Designing a minibinder against a charged, helical face of RecO

The surface covered here is mostly helical and strongly charged. One long stretch is studded with arginine and lysine, with greasy side chains at one end. At the other end lie a pair of glutamates and a loop rich in serine. It belongs to the recombination protein RecO from Nitratifractor sp., and the binder is a 72-residue minibinder that meets it with two helices. Everything below is computed, not measured: the complexes are models, and the binding effects are predictions made from those modelled interfaces.

Target, RecO: MKGFILKLQRAKDEDMIVTILNQERVAKYYRFYGARHSILQMGYLIDYEEEQEKANFLPRLRSVSHIGFPWLYDRERLMLWHQFISIFDRHFRDVESIDDFYFKRLLRSASRWEKQSPKRLIIETFVSILKYEGRLQIPNHCVICNTKIEDECAFLKGFLPAHPHCSKESGFNKETILELFEELSAISLSDAAVDRLYLIALKGF

Starting binder: MSELEKLAKNIDKYTLEELFEKAEEIEKIIKEAKKKGEPIPKELYRALNGIDDQIVYIRIKYFENPPRRKRR

Backbone model:
């Protein structure tokens, strides 16, 4: 099986509880002496086997190997990857079964992380997930006052659209946001817009 | 048939390296059009999305059926 490690939690002694997002689910696994293994790190893509246990016990994580990416040795890119993975960890905290959309979006991002802007990939993925879940709101009306948004929209957590004055946040050009939401691409965004959208995405879904 | 139509019809025939190269070419076109203030054709964004979908598909197929390792 292949999956991304979303979270590592210290269990009893040197054991670890490992949260993994794969093509079918987000699941927790028990790893004896997992704290001794550098191969278990947040955001790693691993190949593993799961060993089923009795009811009320976590399945065991067995035969772990790391599927590496060239950007893992870039300190800044790895830090941004960790921030990105933390958004997923928080989003799936109470979720067990998923389809393969989320694994594929993470794999897409990981495949481009070396040669594209990580912040732009985070924004694209965040918008894609909102759209997939039916949560992406076209910025036509402010969620605070329920009146029309004309030229500029601001965002609350989860890219909920609002007037800049209602949210007390700086606005974005509405046409630019409409293009981002429709095309799922951050390539044409200015660096300033990317930095600001990225900080909003970090707040979570 | 346009180059973008040929890309879409033949998407299965490209290697990972070729797909990365084609994506880079399209991204360059989009960035240049943006700098000139020109409208960006929606077909370019859709072609990039199709390339990315194929890259993911190839990587998943490799997980299922890794190519045989050849040595000197």
């Amino acid at each position: 099986m292949k999956g991304f490690i979303l979270k590592l939690q210290r269990a009893k002694d040197e054991d670890m509880i490992v949260t993994i997002l794969n093509q079918e689910r987000v699941a927790k696994y028990y790893r004896f002496y997992g704290a001794r293994h550098s191969i278990l790190q947040m955001g790693y893509l691993i190949d593993y086997e799961e060993e089923q246990e009795k009811a009320n016990f976590l399945p065991r994580l067995r035969s772990v190997s790391h599927i590496g990416f060239p950007w893992l040795y870039d300190r800044e890119r790895l830090m941004l990857w960790h921030q990105f993975i933390s958004i997923f960890d928080r989003h799936f905290r109470d979720v067990e079964s998923i389809d393969d959309f989320y694994f594929k979006r993470l794999l897409r991002s990981a495949s481009r992380w070396e040669k594209q802007s990580p912040k732009r990939l985070i924004i694209e993925t965040f918008v894609s997930i909102l759209k997939y879940e039916g949560r992406l709101q076209i910025p036509n009306h402010c969620v605070i006052c329920n009146t029309k948004i004309e030229d500029e929209c601001a965002f609350l957590k989860g890219f909920l659209p609002a007037h800049p004055h209602c949210s007390k946040e700086s606005g974005f050009n509405k046409e630019t946001i409409l293009e981002l939401f429709e095309e799922l691409s951050a390539i044409s965004l200015s660096d300033a817009a990317v930095d600001r959208l990225y900080l909003i995405a970090l707040k979570g879904f | 048939m346009s180059e973008l139509e040929k890309l879409a019809k033949n998407i299965d025939k490209y290697t990972l390296e070729e797909l990365f190269e084609k994506a880079e070419e399209i991204e360059k076109i989009i960035k240049e059009a943006k700098k000139k203030g020109e409208p960006i054709p929606k077909e370019l964004y859709r072609a990039l999305n199709g390339i990315d979908d194929q890259i993911v598909y190839i990587r998943i197929k490799y997980f299922e059926n890794p190519p045989r390792r050849k040595r000197r």

In the starting model, the binder's helix 2 set Glu27 against the target's Arg112 in a salt bridge, with Ile30 and Lys31 against Ile187. Helix 3 did most of the work. Its Lys42 and Tyr45 faced the target's Glu182, Glu179 and Glu183, Asp52 paired with Arg108 and Arg112, and Val56, Arg59, Ile60 and Phe63 ran along Lys104, Leu107 and Lys2.

The first candidate combined K34P+R59S+F63M. Lys34 had rested on the target's Ser188, Arg59 had packed on Leu107 and hydrogen-bonded to Ser111, and Phe63 had covered Lys2, Phe103 and Leu107. Relative to the best design so far, here the starting one, K34P+R59S+F63M was predicted to weaken the association with the target by a wide margin, so the start stood. No reliable placement emerged for the new side chains. Proline tends to disrupt helices, which may have contributed, but the three changes cannot be separated.

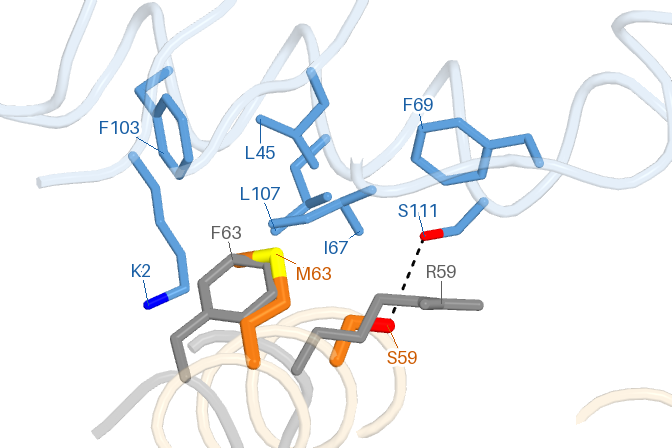
F63M and R59S in close-up, old side chains in gray, new ones in orange and target residues in blue, including Lys2, Phe103, Leu107 and Ser111. Here and below, any dashes link polar atoms that lie close in one sampled model; the text goes by what most predictions agree on, which may be fewer bonds.

The next candidate carried D52E alone. Asp52, on helix 3, had formed salt bridges with the target's Arg108 and Arg112. For the D52E variant, the predicted binding affinity declined sharply, and the best design so far was kept. Charge cannot be the explanation, since both residues are acidic. Glu is longer, and that may have mattered, but the model gave no dependable contacts to show how.

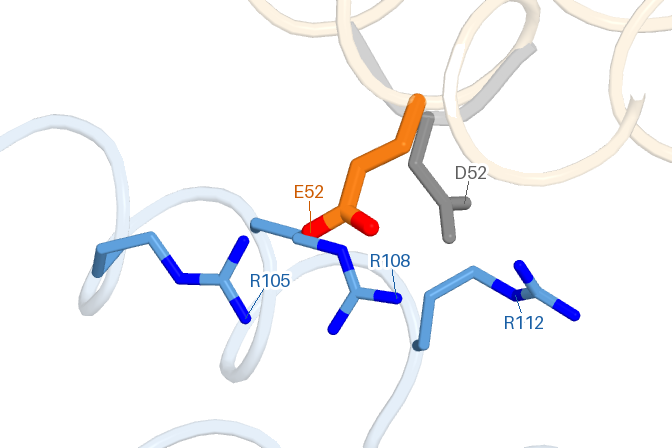
D52E laid onto the earlier design's pose, with the target's Arg105, Arg108 and Arg112.

Another candidate joined Y45R+I55Y+F63Y. Tyr45 had hydrogen-bonded to the target's Glu179 and packed on Glu183 and Ser185, Ile55 had only grazed Ser111, and Phe63 still covered Lys2, Phe103 and Leu107. The Y45R+I55Y+F63Y variant of the binder was predicted to lose a great deal of affinity, and it was dropped. Arg45 would put positive charge near two glutamates, so charge alone does not account for the loss. With no trustworthy pose, the cause stays open.

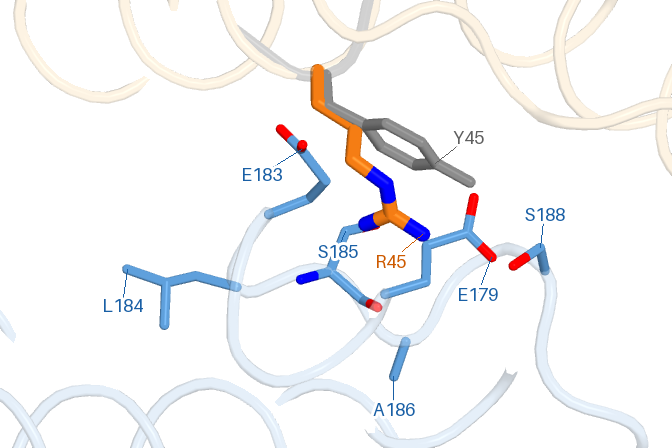
Y45R laid onto the earlier design's pose, with target residues including Glu179, Glu183 and Ser185.

Then came K9E+K61E+F63W. Lys9 and Lys61 had no steady contact with the target, while Phe63 packed on Lys2, Phe103 and Leu107 and made a hydrogen bond to Lys2 through its backbone. Relative to the best design so far, K9E+K61E+F63W was predicted to strengthen the association with the target, and it became the new best. Trp63 kept the old packing and added the target's Leu45 and Ile67, though the backbone hydrogen bond was gone. Elsewhere, the binder's Arg46 gained a salt bridge with Glu183. The larger aromatic surface of Trp probably helped, but the two charge swaps came along with it.

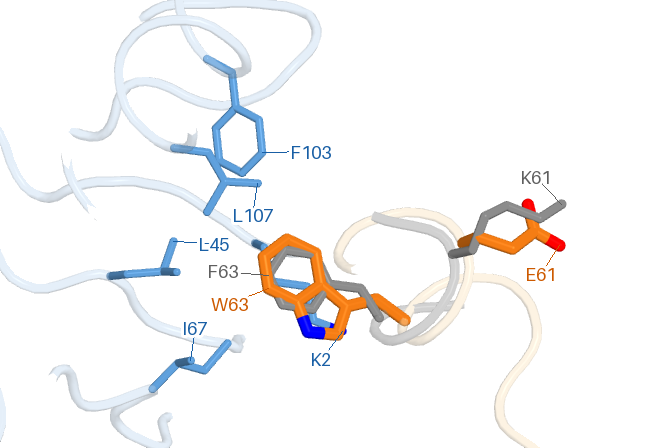
F63W and K61E, with the target's Lys2, Leu45, Ile67, Phe103 and Leu107.

V56Y was tried alone. Val56 sat in the middle of helix 3, against the target's Lys104, Leu107 and Arg108. For the V56Y variant, the predicted binding affinity fell steeply, and the best design so far did not change. The new ring had no dependable position in the model. Tyr is much bulkier than Val, so there may simply have been too little room.

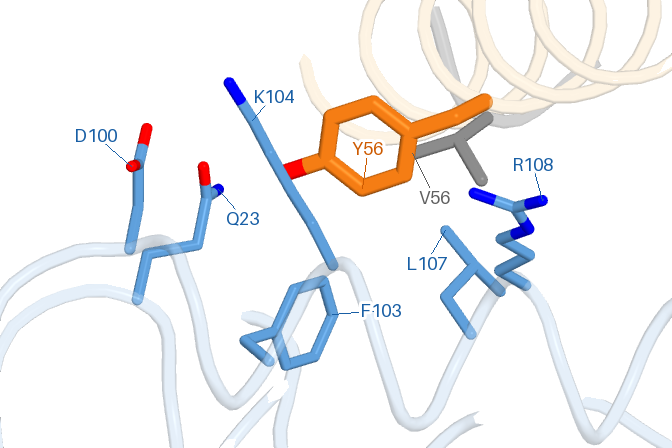
V56Y laid onto the earlier design's pose, with target residues including Lys104, Leu107 and Arg108.

K42H was also a single change. Lys42, near the start of helix 3, had made a salt bridge with the target's Glu182 and packed on Glu183. The K42H variant of the binder was predicted to lose much of its affinity and was set aside. His is shorter than Lys and often uncharged, so it was probably a poorer partner for two glutamates, although no clear pose confirmed this.

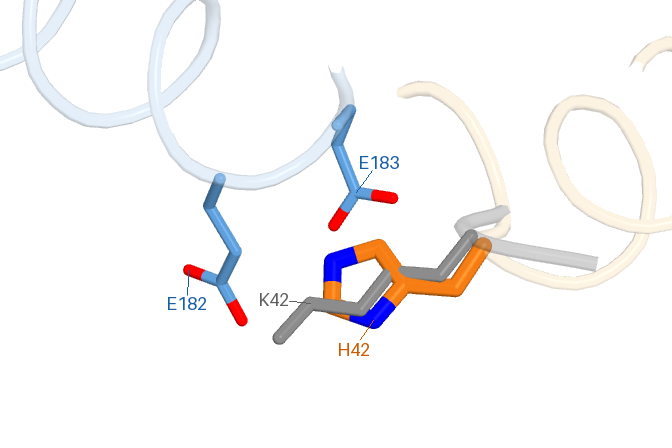
K42H laid onto the earlier design's pose, with the target's Glu182 and Glu183.

The next candidate was I30L+Y45D+D52Y. Ile30 had packed on the target's Ile187, Tyr45 had touched Glu179, Glu183, Ser185 and Ser188, and Asp52 had held its salt bridges to Arg108 and Arg112. Relative to the best design so far, I30L+Y45D+D52Y was predicted to leave the association with the target about the same, so it was not carried forward. Leu30 lost its steady contact, Asp45 bonded to Ser185 and packed on Ile187, and Tyr52 packed on Ser111 and Arg112. The binder's Glu27 lost its salt bridge with Arg112, while Lys42 gained one with Glu179. Gains and losses may have roughly cancelled.

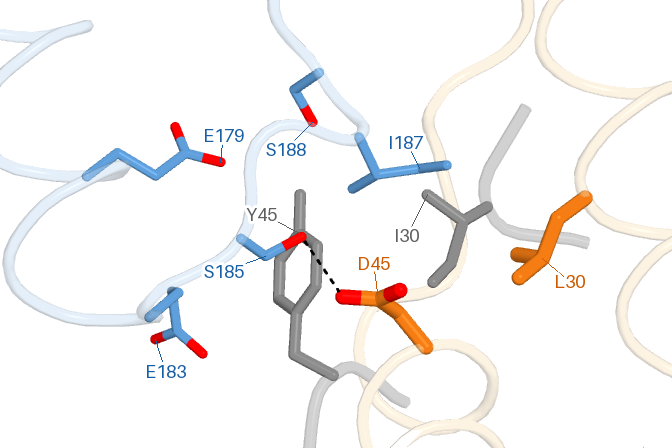
Y45D and I30L, with the target's Glu179, Glu183, Ser185, Ile187 and Ser188.

V56N returned to the Val56 position, still packed on the target's Lys104, Leu107 and Arg108. For the V56N variant, the predicted binding affinity dropped heavily, and the best design so far stayed in place. Asn is close to Val in size but polar, so the likelier problem was the loss of a nonpolar side chain beside Leu107. The modelled pose was too uncertain to settle it.

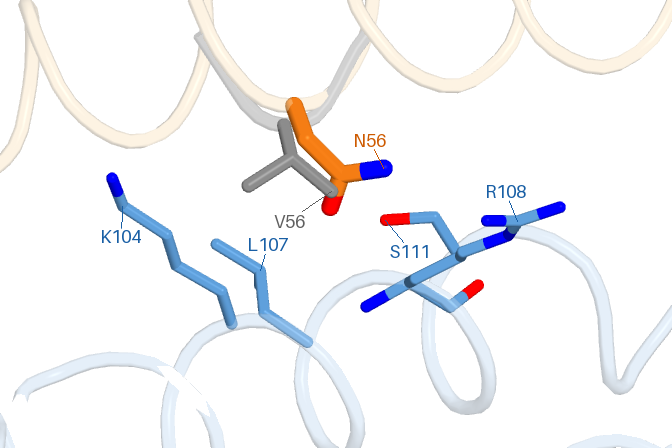
V56N laid onto the earlier design's pose, with the target's Lys104, Leu107, Arg108 and Ser111.

I30T+K31A+V56D came as a set. Ile30 and Lys31 had both packed on the target's Ile187, and Val56 on Lys104, Leu107 and Arg108. The I30T+K31A+V56D variant of the binder was predicted to lose affinity on a large scale, and it was not kept. An acid at 56 would carry charge opposite to Lys104 and Arg108, but that was evidently not enough to rescue this combination. Which change did the harm is unknown.

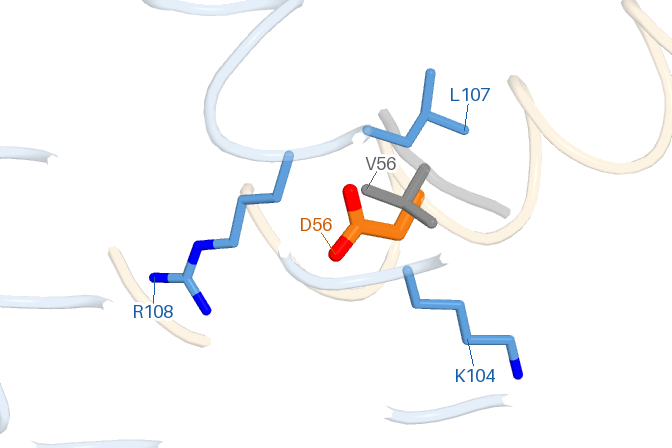
V56D laid onto the earlier design's pose, with the target's Lys104, Leu107 and Arg108.

Another set was I30W+R59F+W63L. Ile30 touched the target's Ile187, Arg59 packed on Leu107 and bonded to Ser111, and Trp63 spread over Lys2, Leu45, Ile67, Phe103 and Leu107. Relative to the best design so far, I30W+R59F+W63L was predicted to weaken the association with the target severely, leaving that design in place. Leu63 offers less surface than Trp and no aromatic ring, a plausible part of the loss, but the model placed none of the three reliably.

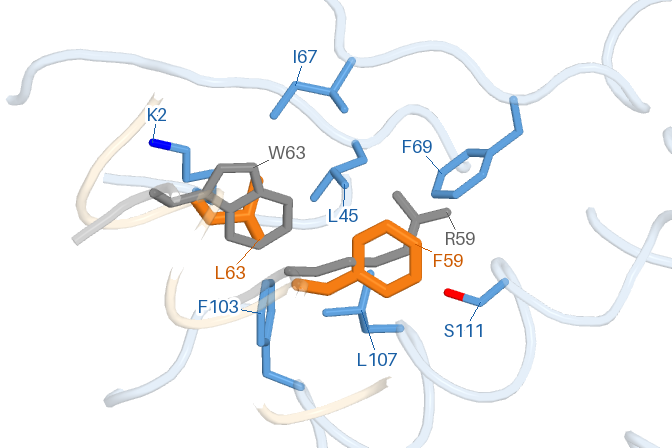
W63L and R59F laid onto the earlier design's pose, with target residues including Lys2, Leu45, Phe103, Leu107 and Ser111.

Y45W+V56D+I60W followed. Tyr45 had hydrogen bonds to the target's Glu179 and Ser188, Val56 its usual contacts, and Ile60 packed on Lys104 and Leu107. For the Y45W+V56D+I60W variant, the predicted binding affinity collapsed, and the candidate was discarded. Trp cannot reproduce Tyr's hydroxyl, which may have cost contacts at 45, but the changes cannot be told apart.

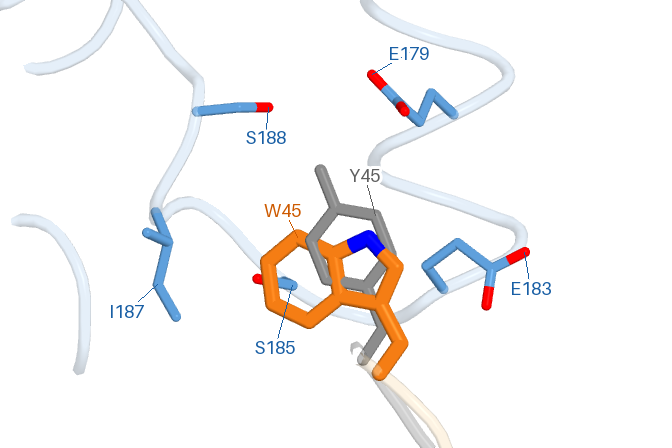
Y45W laid onto the earlier design's pose, with the target's Glu179, Glu183, Ser185, Ile187 and Ser188.

K31A+R59H+E64Q altered Lys31, which packed on the target's Ile187, Arg59, which touched Leu107 and Ser111, and Glu64, which made only a marginal contact with Gln23. The K31A+R59H+E64Q variant of the binder was predicted to lose affinity by a large amount, so nothing was carried forward. His59 is shorter than Arg and may have reached less well, but no dependable pose supports a firmer reading.

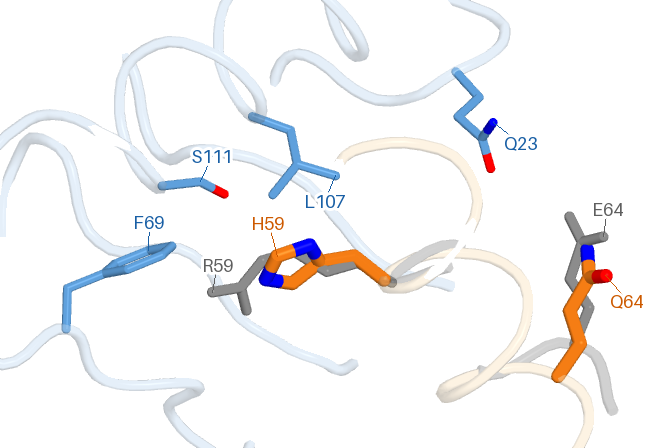
R59H and E64Q, with the target's Gln23, Phe69, Leu107 and Ser111.

D52N was tested alone. Asp52 packed on the target's Arg108 and Arg112 and formed salt bridges with both. Relative to the best design so far, D52N was predicted to strengthen the association with the target, and it became the new best. Asn52 kept the packing on both arginines and replaced the salt bridges with a hydrogen bond to Arg112. Apparently a compact polar side chain suits this spot without a full charge, though the contacts alone do not explain why it should be better.

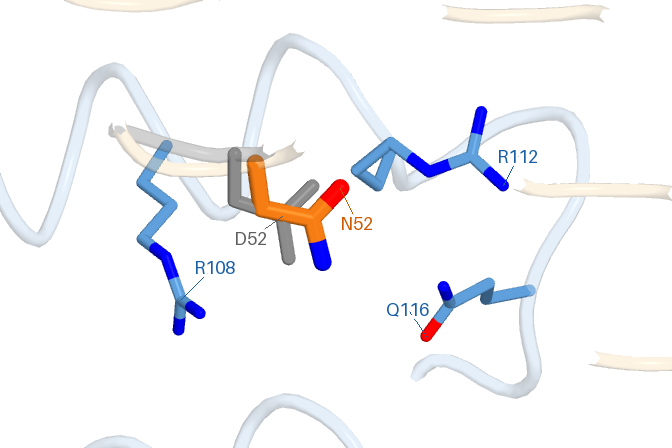
D52N, with the target's Arg108, Arg112 and Gln116.

S2E+I51V+Y57E changed three residues, Ser2, Ile51 and Tyr57, that had no steady contact with the target. For the S2E+I51V+Y57E variant, the predicted binding affinity improved, and these changes were carried forward too. Glu57 now formed a salt bridge with the target's Lys104, and the binder's Asn49 gained a backbone hydrogen bond to Arg108, while Glu27 lost its packing on Gln116. The new pairing of opposite charges is the likeliest contributor, though not an isolated one.

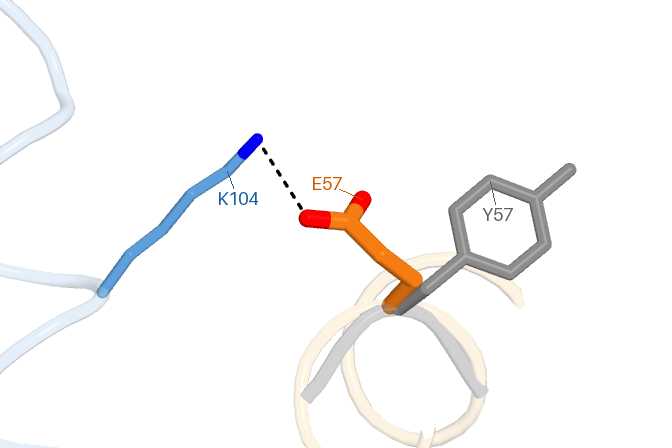
Y57E, with the target's Lys104.

E24N+L48I+V56N touched three contacts: Glu24 packed on the target's Lys115, Leu48 brushed Gln116 and Ile187, and Val56 lay on Lys104, Leu107 and Arg108. The E24N+L48I+V56N variant of the binder was predicted to lose affinity dramatically and was rejected. V56N had fared just as badly alone, so it may be enough to explain the result. What the other two did cannot be read from this.

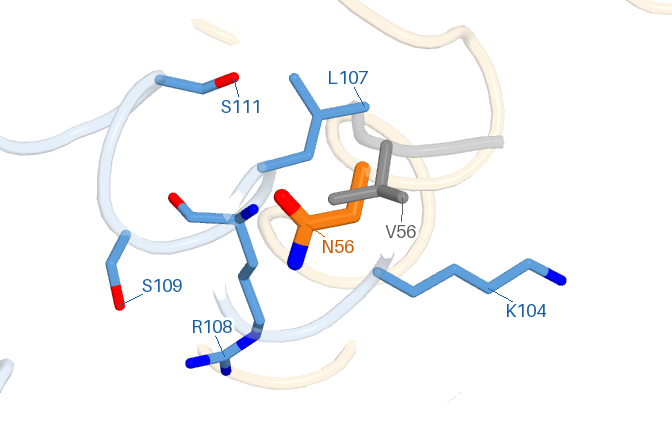
V56N laid onto the earlier design's pose, with target residues including Lys104, Leu107 and Arg108.

K42D put an acid where Lys42 had packed on the target's Glu183. Relative to the best design so far, K42D was predicted to weaken the association with the target, a plain loss though not a drastic one, and it was not adopted. Asp42 still packed on Glu183 but now sat close to two like charges, Glu182 and Glu183, and repulsion is the probable reason. Contacts from the binder's Tyr45, Asn49 and Asn52 also thinned out.

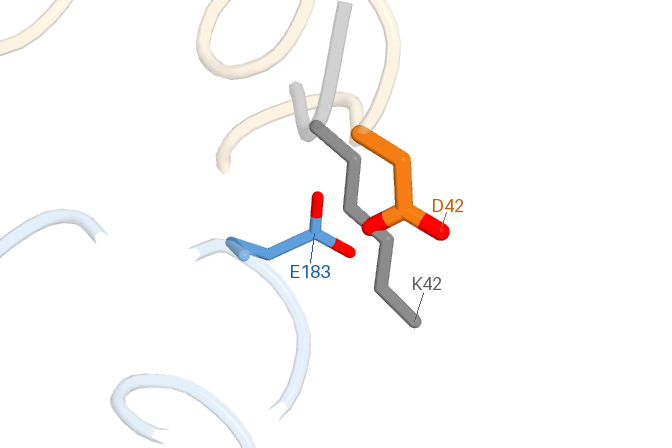
K42D, with the target's Glu183.

That was the last candidate. The overall best therefore carries S2E+K9E+I51V+D52N+Y57E+K61E+F63W, and its predicted binding is far stronger than that of the start.

Best binder: MEELEKLAENIDKYTLEELFEKAEEIEKIIKEAKKKGEPIPKELYRALNGVNDQIVEIRIEYWENPPRRKRR

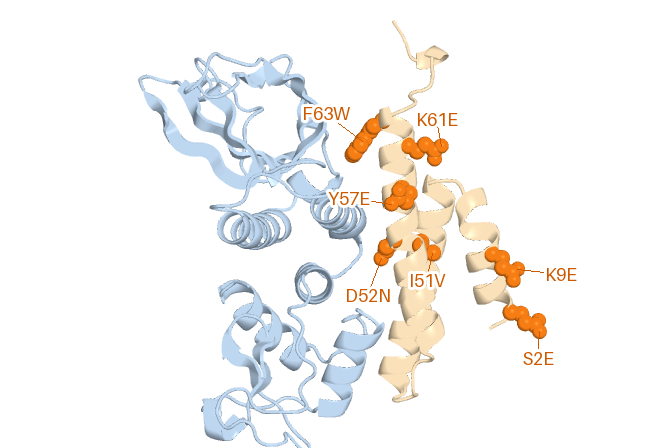
The whole final complex, target in pale blue and binder in pale orange, with the side chains that differ from the start as orange spheres.

What does this target want? The predictions favor a helix 3 that changes character along its length. At 42, facing Glu182 and Glu183, they favor Lys; His and Asp each did worse alone. At 52, beside Arg108 and Arg112, compact Asn did best, and Glu was poor. Position 56 calls for a small nonpolar side chain: Tyr and Asn each failed alone, and Asp failed in both sets that included it. At 63, a broad Trp over Lys2, Leu45, Phe103 and Leu107 looks best, though every change there had company. Glu57 opposite Lys104 is promising on the same terms.

Other advice is more tentative. Arg59 and Ile60 are best left alone, since every set that altered them did badly. Tyr45 is also worth keeping, although one set containing Asp there broke even. On helix 2, Glu27 facing Arg112 and Ile30 against Ile187 are sensible contacts to preserve. Above all, the predictions warn against acids facing the glutamates and against bulky or polar replacements at Val56.